How does a helical protein grip a surface made mostly of strands? Such a surface mixes small and greasy side chains with charged ones, and any polar group that loses its water needs a new partner. The target here is a Tat pathway signal sequence domain protein from Micromonospora, possibly a single domain of it, and the binder is an 85-residue minibinder. All structures and outcomes below come from models, and none has been tested experimentally.

Target: MTARSIRRPLVATGLVAAAATLAFTPSASASVPLRAAAQADGGALTAITLGTTGKLDANGAAVFVPVTLTCSKATEFDVTIKVAQAVGETMRAGTTVRRVTCAATTQEVRIAVIPVERPFARGVAFGVVSASSCDPGPACTTLTDEHRFDLAR

Starting binder: MNAQEKLNLMAYLIHLYKDTIEDKKALATMKIIFKRYAKKNRKGEITEKDLEKMEMAIVAFNNIATGNATDEDPKILEDIKEELQ

In silico complex, binder last:
Amino acid sequence: MTARSIRRPLVATGLVAAAATLAFTPSASASVPLRAAAQADGGALTAITLGTTGKLDANGAAVFVPVTLTCSKATEFDVTIKVAQAVGETMRAGTTVRRVTCAATTQEVRIAVIPVERPFARGVAFGVVSASSCDPGPACTTLTDEHRFDLAR
Amino acid sequence: MNAQEKLNLMAYLIHLYKDTIEDKKALATMKIIFKRYAKKNRKGEITEKDLEKMEMAIVAFNNIATGNATDEDPKILEDIKEELQ
Repeated sequence: MTARSIRRPLVATGLVAAAATLAFTPSASASVPLRAAAQADGGALTAITLGTTGKLDANGAAVFVPVTLTCSKATEFDVTIKVAQAVGETMRAGTTVRRVTCAATTQEVRIAVIPVERPFARGVAFGVVSASSCDPGPACTTLTDEHRFDLAR
Repeated sequence: MNAQEKLNLMAYLIHLYKDTIEDKKALATMKIIFKRYAKKNRKGEITEKDLEKMEMAIVAFNNIATGNATDEDPKILEDIKEELQ
């Protein structure tokens, strides 16, 4: 019994692929936009969008990243954001996971990302946001958005 | 993508795979490539050929890190590193 299993490997693979590879529609350039697993009929999260400007706080010790979420019904799930930036000859990067409650609507949340070692700076960075929702069914949907975005005070 | 954006993406890929990539030589090579192009960018010396090489490094590194590499991908990274020295 089993067939209906439960899970769709696609969802798990999608999450790993969002973390591990950027399945490609690379334009000619490099690479990397990862398309999320298909939105078959899975979870209540129906869209996720990374905002275009993050707000630096505490001289770059955090960046507040706007994320827009659309959900078809009330639900909650973890949102993962990663930010990376080249500043001079060094790299700055951080990952934050935050549990978000999503109402049956479109809403914006601002999520702080803390760099691992050196602070973020003003200027352009690269950001990726992803989340998976398994409500209402046994299948989960992972959605991802990624693009450059600006860090400003 | 301009040079700054390619450097940001290189930083992202290094951050994403630093703890999971099996090919630690590729990781070290990509960090060297990042540093040398970041230095050229800070000096305003990035050429169009440099942008093409940065893109090739990004693709090759991603192929290696995701287990999708051909035999050419490690050679691409090593060649780019050597050209920068």

Each mutant is built from, and compared with, the current lead, initially the starting binder. Swaps are always in the binder.

## Mutant 1

Is N8S with Y12F a neutral change for binding? Prediction: no, it is strongly beneficial.

Both positions lie on helix 1. Ser8 keeps Asn8's hydrogen bonds to the backbone of target Ala86 and Val124, and now packs against Gln85, Val124 and Phe126. Phe12 retains target Phe126 and Val128, trading Lys82 for Ala84 and Gly127. The binder shifts, perhaps because smaller side chains let it settle closer. Neither swap can be credited alone, and both enter the current lead.

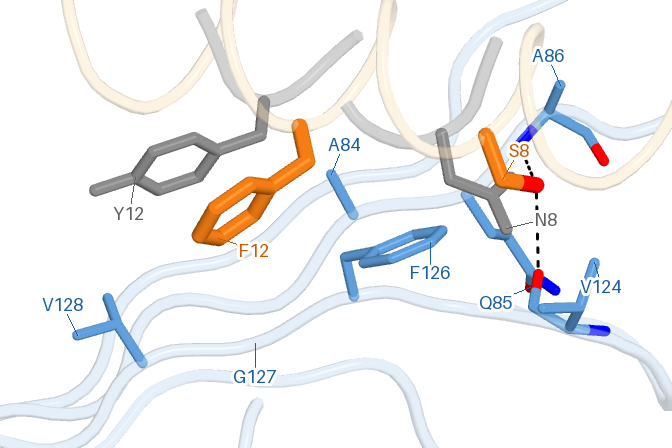
N8S and Y12F near target Ala86, Val124 and Phe126, with old side chains gray, new ones orange and target residues blue. These views use one predicted model apiece and draw its polar contacts as dashes; the text follows the consensus of the predictions, so the two can differ.

## Mutant 2

What affinity change is expected from S8V with K31V? Prediction: a large decrease.

Val8 still fits against the target, but without a hydroxyl it loses both backbone hydrogen bonds, a likely cost. The binder moves, pulling Ala11 off target Gln85 and His15 off Lys82. Position 31, on helix 2, only grazes target Met91 either way.

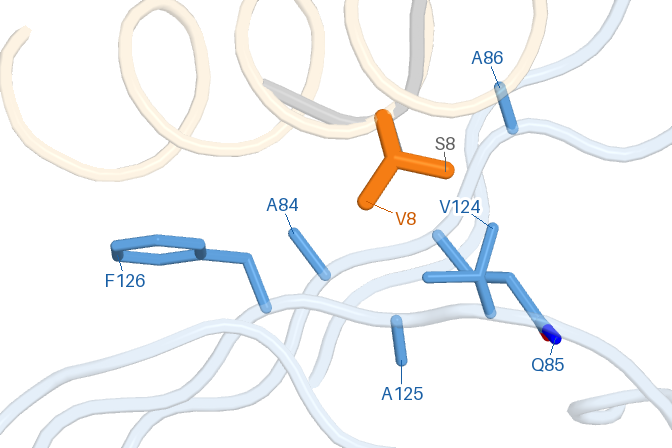
S8V near target Ala86 and Val124, with the old binder laid onto the new pose.

## Mutant 3

Is binding impaired by F12N with F34Y? Prediction: yes, severely.

No reliable pose emerges, so we can reason only from the old contacts. Asn12 offers little to replace a ring lying across target Phe126 and Val128. Tyr34 adds a hydroxyl where Phe34, on helix 2, meets target Ala86, Thr90 and Met91.

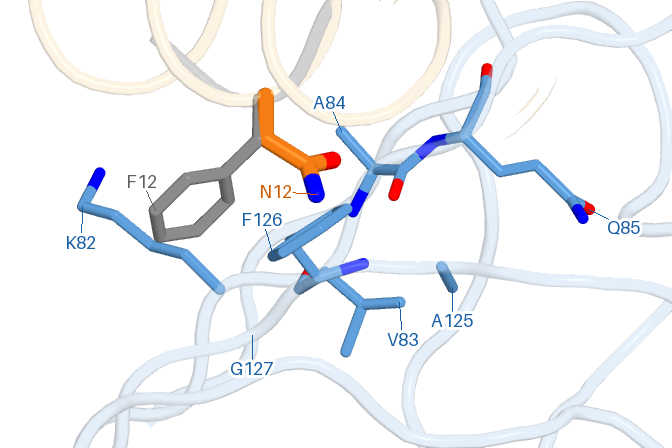
F12N near target Ala84 and Phe126, overlaid on the earlier pose.

## Mutant 4

Does S8F with F34Q leave binding unchanged? Prediction: no, it is highly detrimental.

The model cannot place this binder with confidence. Phenylalanine cannot make Ser8's hydrogen bonds and probably crowds the target backbone, while glutamine replaces Phe34's greasy ring with a polar amide.

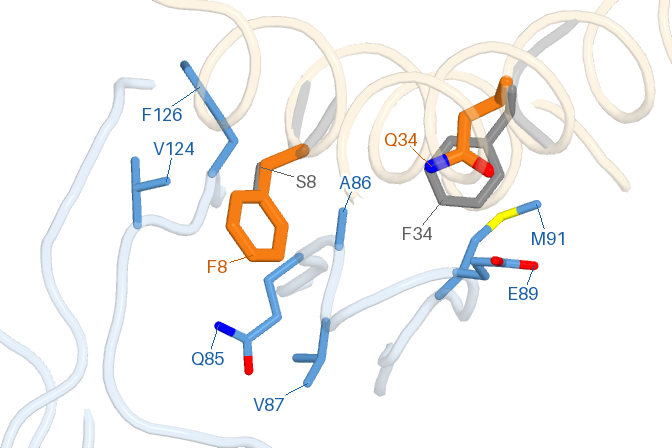
S8F and F34Q near target Ala86, Met91 and Val124, overlaid on the earlier pose.

## Mutant 5

How should affinity respond to F12A with F34P? Prediction: with a steep fall.

Two packing rings disappear at once, and proline may also distort helix 2. Either loss could explain why no dependable complex forms in the model.

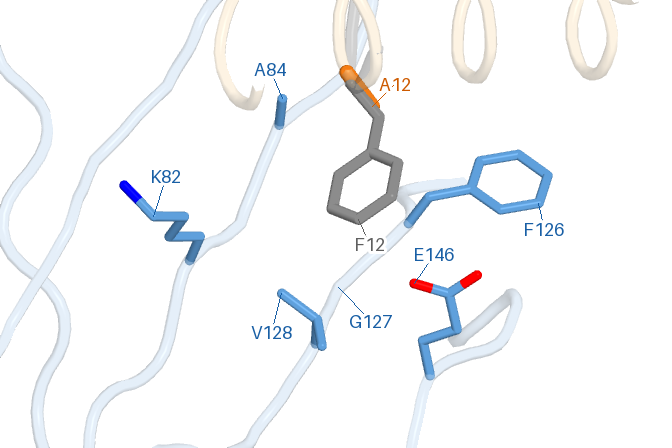
F12A near target Phe126 and Val128, overlaid on the earlier pose.

## Mutant 6

Does binding suffer from F12Q with K35R? Prediction: yes, badly.

The binder's placement becomes uncertain. Lys35, on helix 2, hardly reaches target Glu89, and arginine preserves its charge. Suspicion therefore falls on Gln12, a flexible polar chain replacing a flat ring.

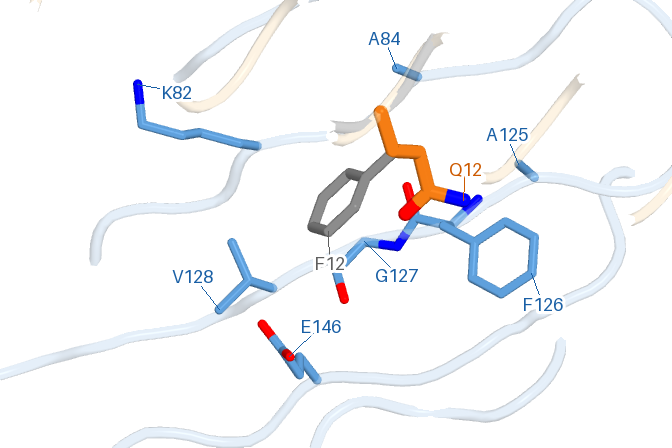
F12Q near target Phe126 and Val128, overlaid on the earlier pose.

## Mutant 7

Is L7W with A11Y a neutral change? Prediction: no, it is very harmful to binding.

On helix 1, Leu7 only brushes target Ala86, whereas little Ala11 sits against Gln85 and Met91. There may be no room for a ring at 11, although with no trustworthy pose we cannot clear Trp7.

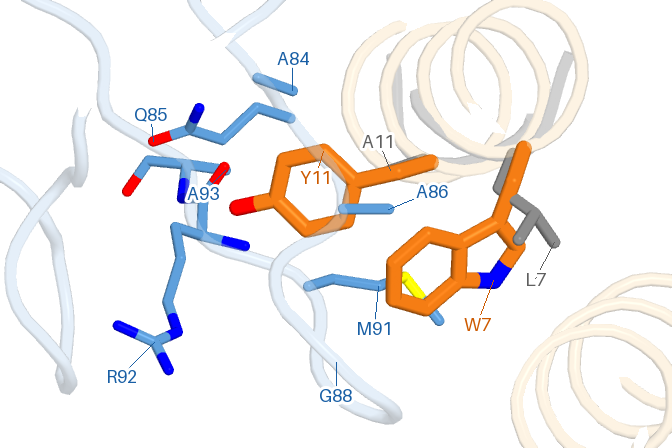
A11Y and L7W near target Gln85, Ala86 and Met91, overlaid on the earlier pose.

## Mutant 8

What should Q4V with A38L do to affinity? Prediction: decrease it.

Gln4, on helix 1, hydrogen-bonds to the backbone of target Ala86, which valine's side chain cannot do. Leu38, on helix 2, meets target Glu89 just as alanine does. The pose shifts, and Ser8, Ile14 and Phe34 each give up some packing. The missing bond or the added bulk could be responsible.

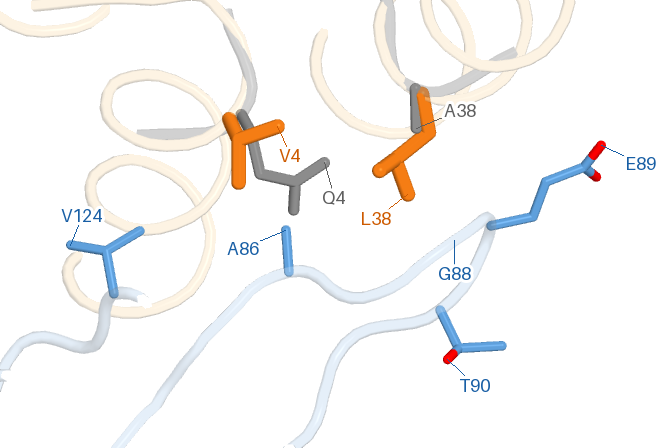
A38L and Q4V near target Ala86 and Glu89, with the old binder laid onto the new pose.

## Mutant 9

Is binding impaired by M1D with I14K? Prediction: yes, greatly.

Met1, at the binder's tip, skims target Phe126, and Ile14, on helix 1, rests on target Met91. Neither charged replacement keeps a steady contact, and the binder docks differently. Charges presumably suit these greasy partners poorly.

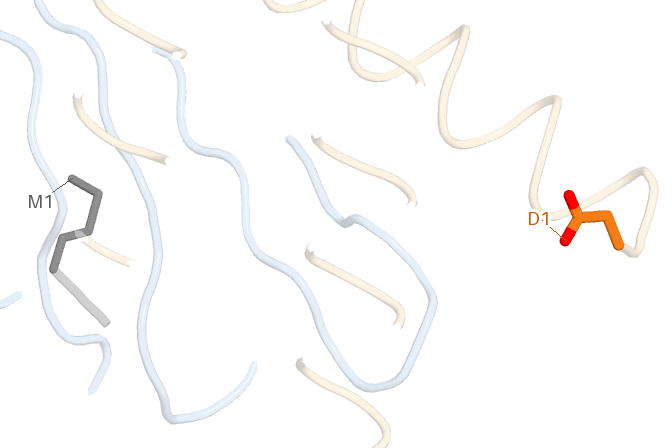
M1D, with the old binder laid onto the new pose and no target residue near enough to draw.

## Mutant 10

Is binding indifferent to K31F with A38Y? Prediction: no, it weakens sharply.

No convincing pose is found. Lys31 has little contact to lose, but Ala38 already touches the target's loop at Glu89, so a tyrosine there may collide with it.

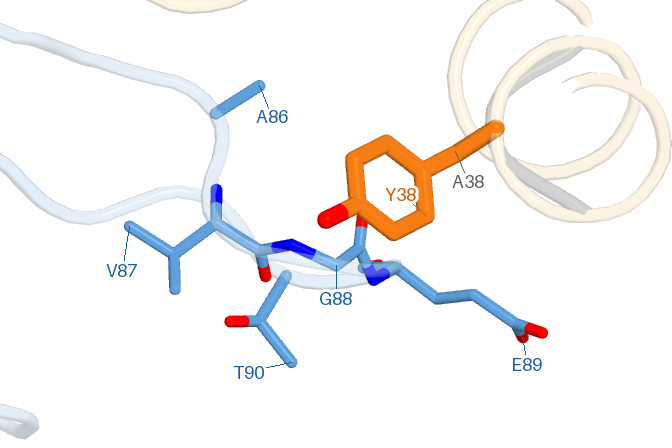
A38Y near target Gly88 and Glu89, overlaid on the earlier pose.

## Mutant 11

What affinity change is expected from M1L with A11L? Prediction: a large drop.

Both positions remain hydrophobic, yet the model finds no secure pose. Since Met1 is peripheral, the likelier problem is size at 11, where leucine, like tyrosine, may overfill the space beside target Gln85 and Met91.

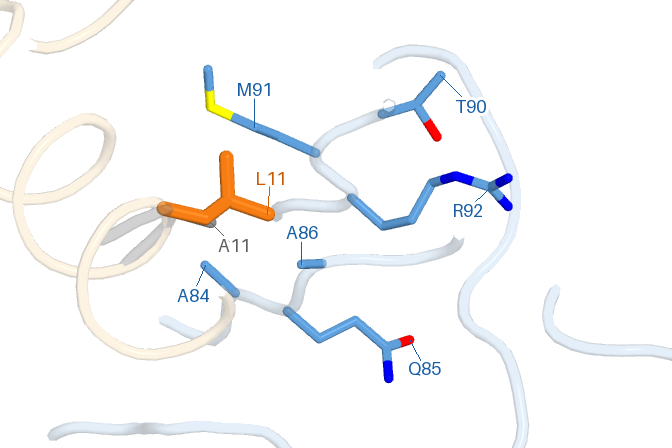
A11L near target Gln85 and Met91, overlaid on the earlier pose.

## Mutant 12

Does L7Y with F12L impair binding? Prediction: yes, heavily.

Leucine is greasy but branched, and may cover target Phe126, Gly127 and Val128 less well than a flat ring. The pose is unreliable, and the added bulk of Tyr7 could also contribute.

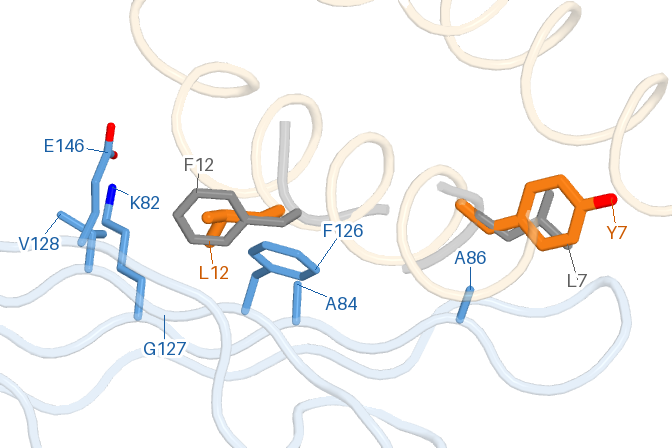
F12L and L7Y near target Ala86, Phe126 and Val128.

## Mutant 13

Is F12L with F34K neutral for binding? Prediction: no, it is strongly detrimental.

Leu12 again comes without a credible pose, this time alongside a charge where Phe34 covers target Ala86 and Met91. Two such results point toward position 12 without isolating it.

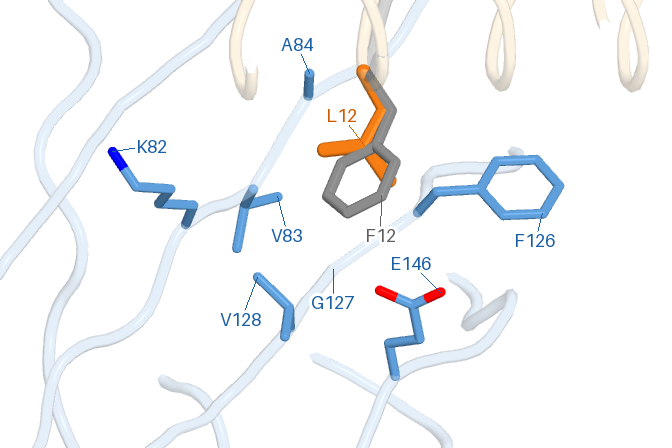
F12L near target Phe126 and Val128, overlaid on the earlier pose.

## Mutant 14

Which way should affinity move with E5L and F34W? Prediction: down.

On helix 1, Leu5 packs against target Phe126 and Arg148 but forfeits Glu5's salt bridge to that arginine. Trp34 keeps Phe34's partners and adds target Glu89, while the binder shifts and Ala11 leaves Gln85. The new packing apparently cannot offset the lost charge pair or the displacement.

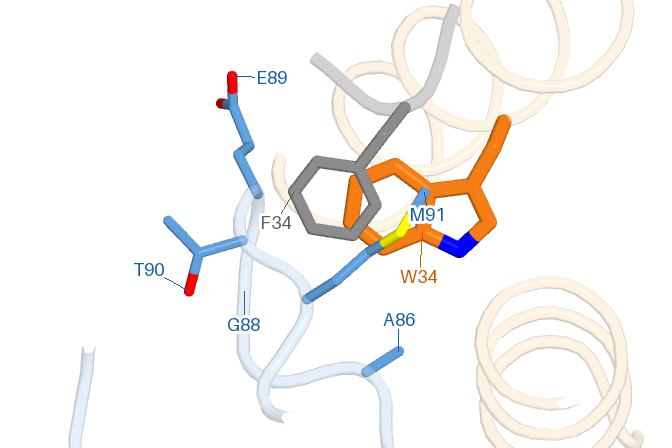
F34W near target Ala86, Glu89, Thr90 and Met91.

## Mutant 15

Is binding impaired by F12T with R42E? Prediction: yes, drastically.

Threonine removes the ring at 12. Arg42, on helix 2, forms a salt bridge with target Glu89, so glutamate there would face a like charge. Either could account for the lack of a well-defined pose.

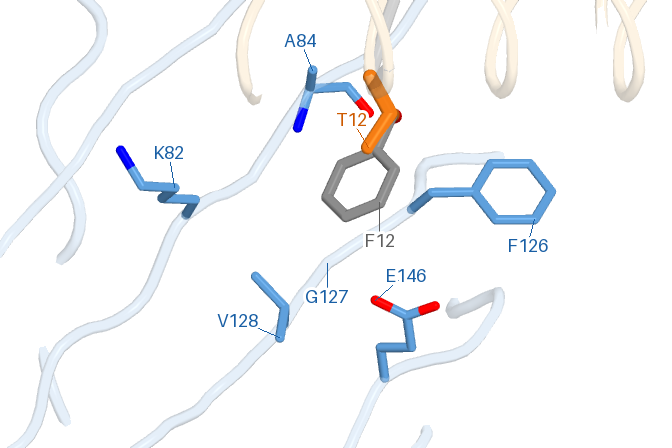
F12T near target Phe126 and Val128, overlaid on the earlier pose.

## Mutant 16

Is F12Y with N62D a neutral change for binding? Prediction: no, it is beneficial.

The restored Tyr12 stays on target Phe126, Gly127 and Val128, leaves Ala84, and hydrogen-bonds to Glu146. On helix 3, Asn62 has no lasting contact, but Asp62 forms a salt bridge with target Arg35. Binder Tyr17 also bonds to that arginine, while Leu16 leaves target Lys82. The new polar pairs plausibly explain the gain, and both swaps join the current lead.

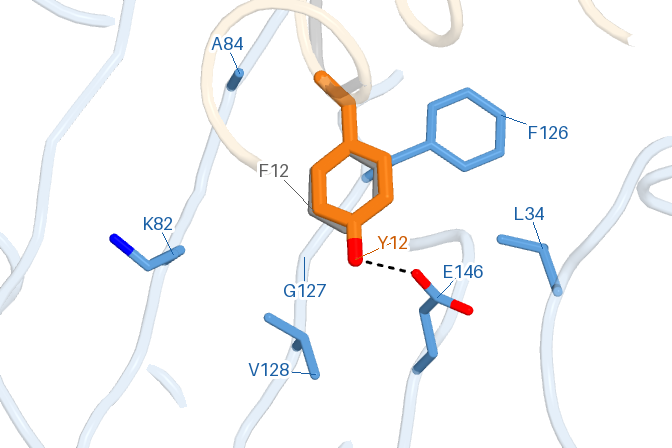
F12Y near target Phe126, Val128 and Glu146, with the old binder laid onto the new pose.

## Mutant 17

What affinity change is expected from L7R with R42V? Prediction: none to speak of.

Arg7 packs on target Ala86 and hydrogen-bonds to the backbone of Gly88. Val42 touches Gly88 and Glu89 but gives up the salt bridge, and binder Lys39 loses Glu89 too. Gains and losses may cancel, and the current lead stands.

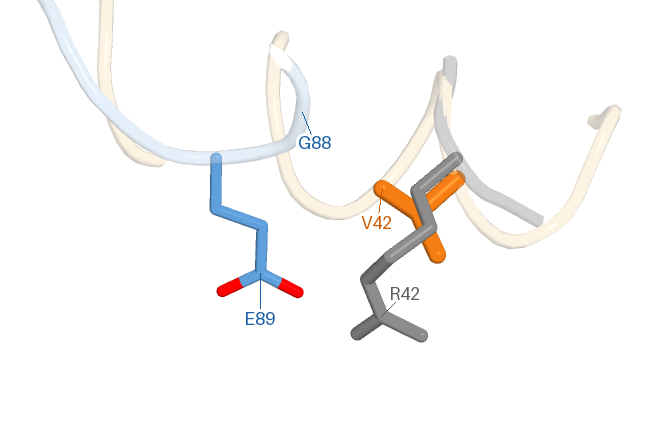
R42V near target Gly88 and Glu89, with the old binder laid onto the new pose.

## What this target wants

The best design is mutant 16. It differs from the start only by N8S and N62D, yet has a confidently modelled interface and is predicted to bind far better.

Its sequence: MNAQEKLSLMAYLIHLYKDTIEDKKALATMKIIFKRYAKKNRKGEITEKDLEKMEMAIVAFDNIATGNATDEDPKILEDIKEELQ

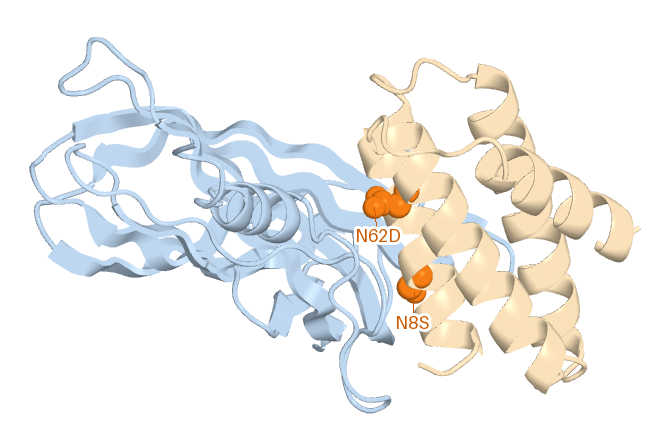
The whole complex, with the target pale blue, the binder pale orange and side chains that differ from the start as orange spheres.

Because swaps come in pairs, advice on single positions is inference. The predictions favor letting helix 1 carry the interface: a small hydrogen-bonding serine at 8 and a glutamine at 4 for the target's backbone, a tiny alanine at 11, and an aromatic ring at 12, ideally tyrosine within reach of target Glu146. Binder Ile14 and Phe34 supply greasy cover for target Met91, and His15, never varied, bonds to target Gly94 and Thr95.

Around this core, they favor complementary charges, with binder Glu5 facing target Arg148 and Asp62 facing Arg35, while Arg42's pairing with Glu89 appears replaceable. They disfavor bulk at 8, 11 and 38, charge at 14 or 34, and any loss of the ring at 12.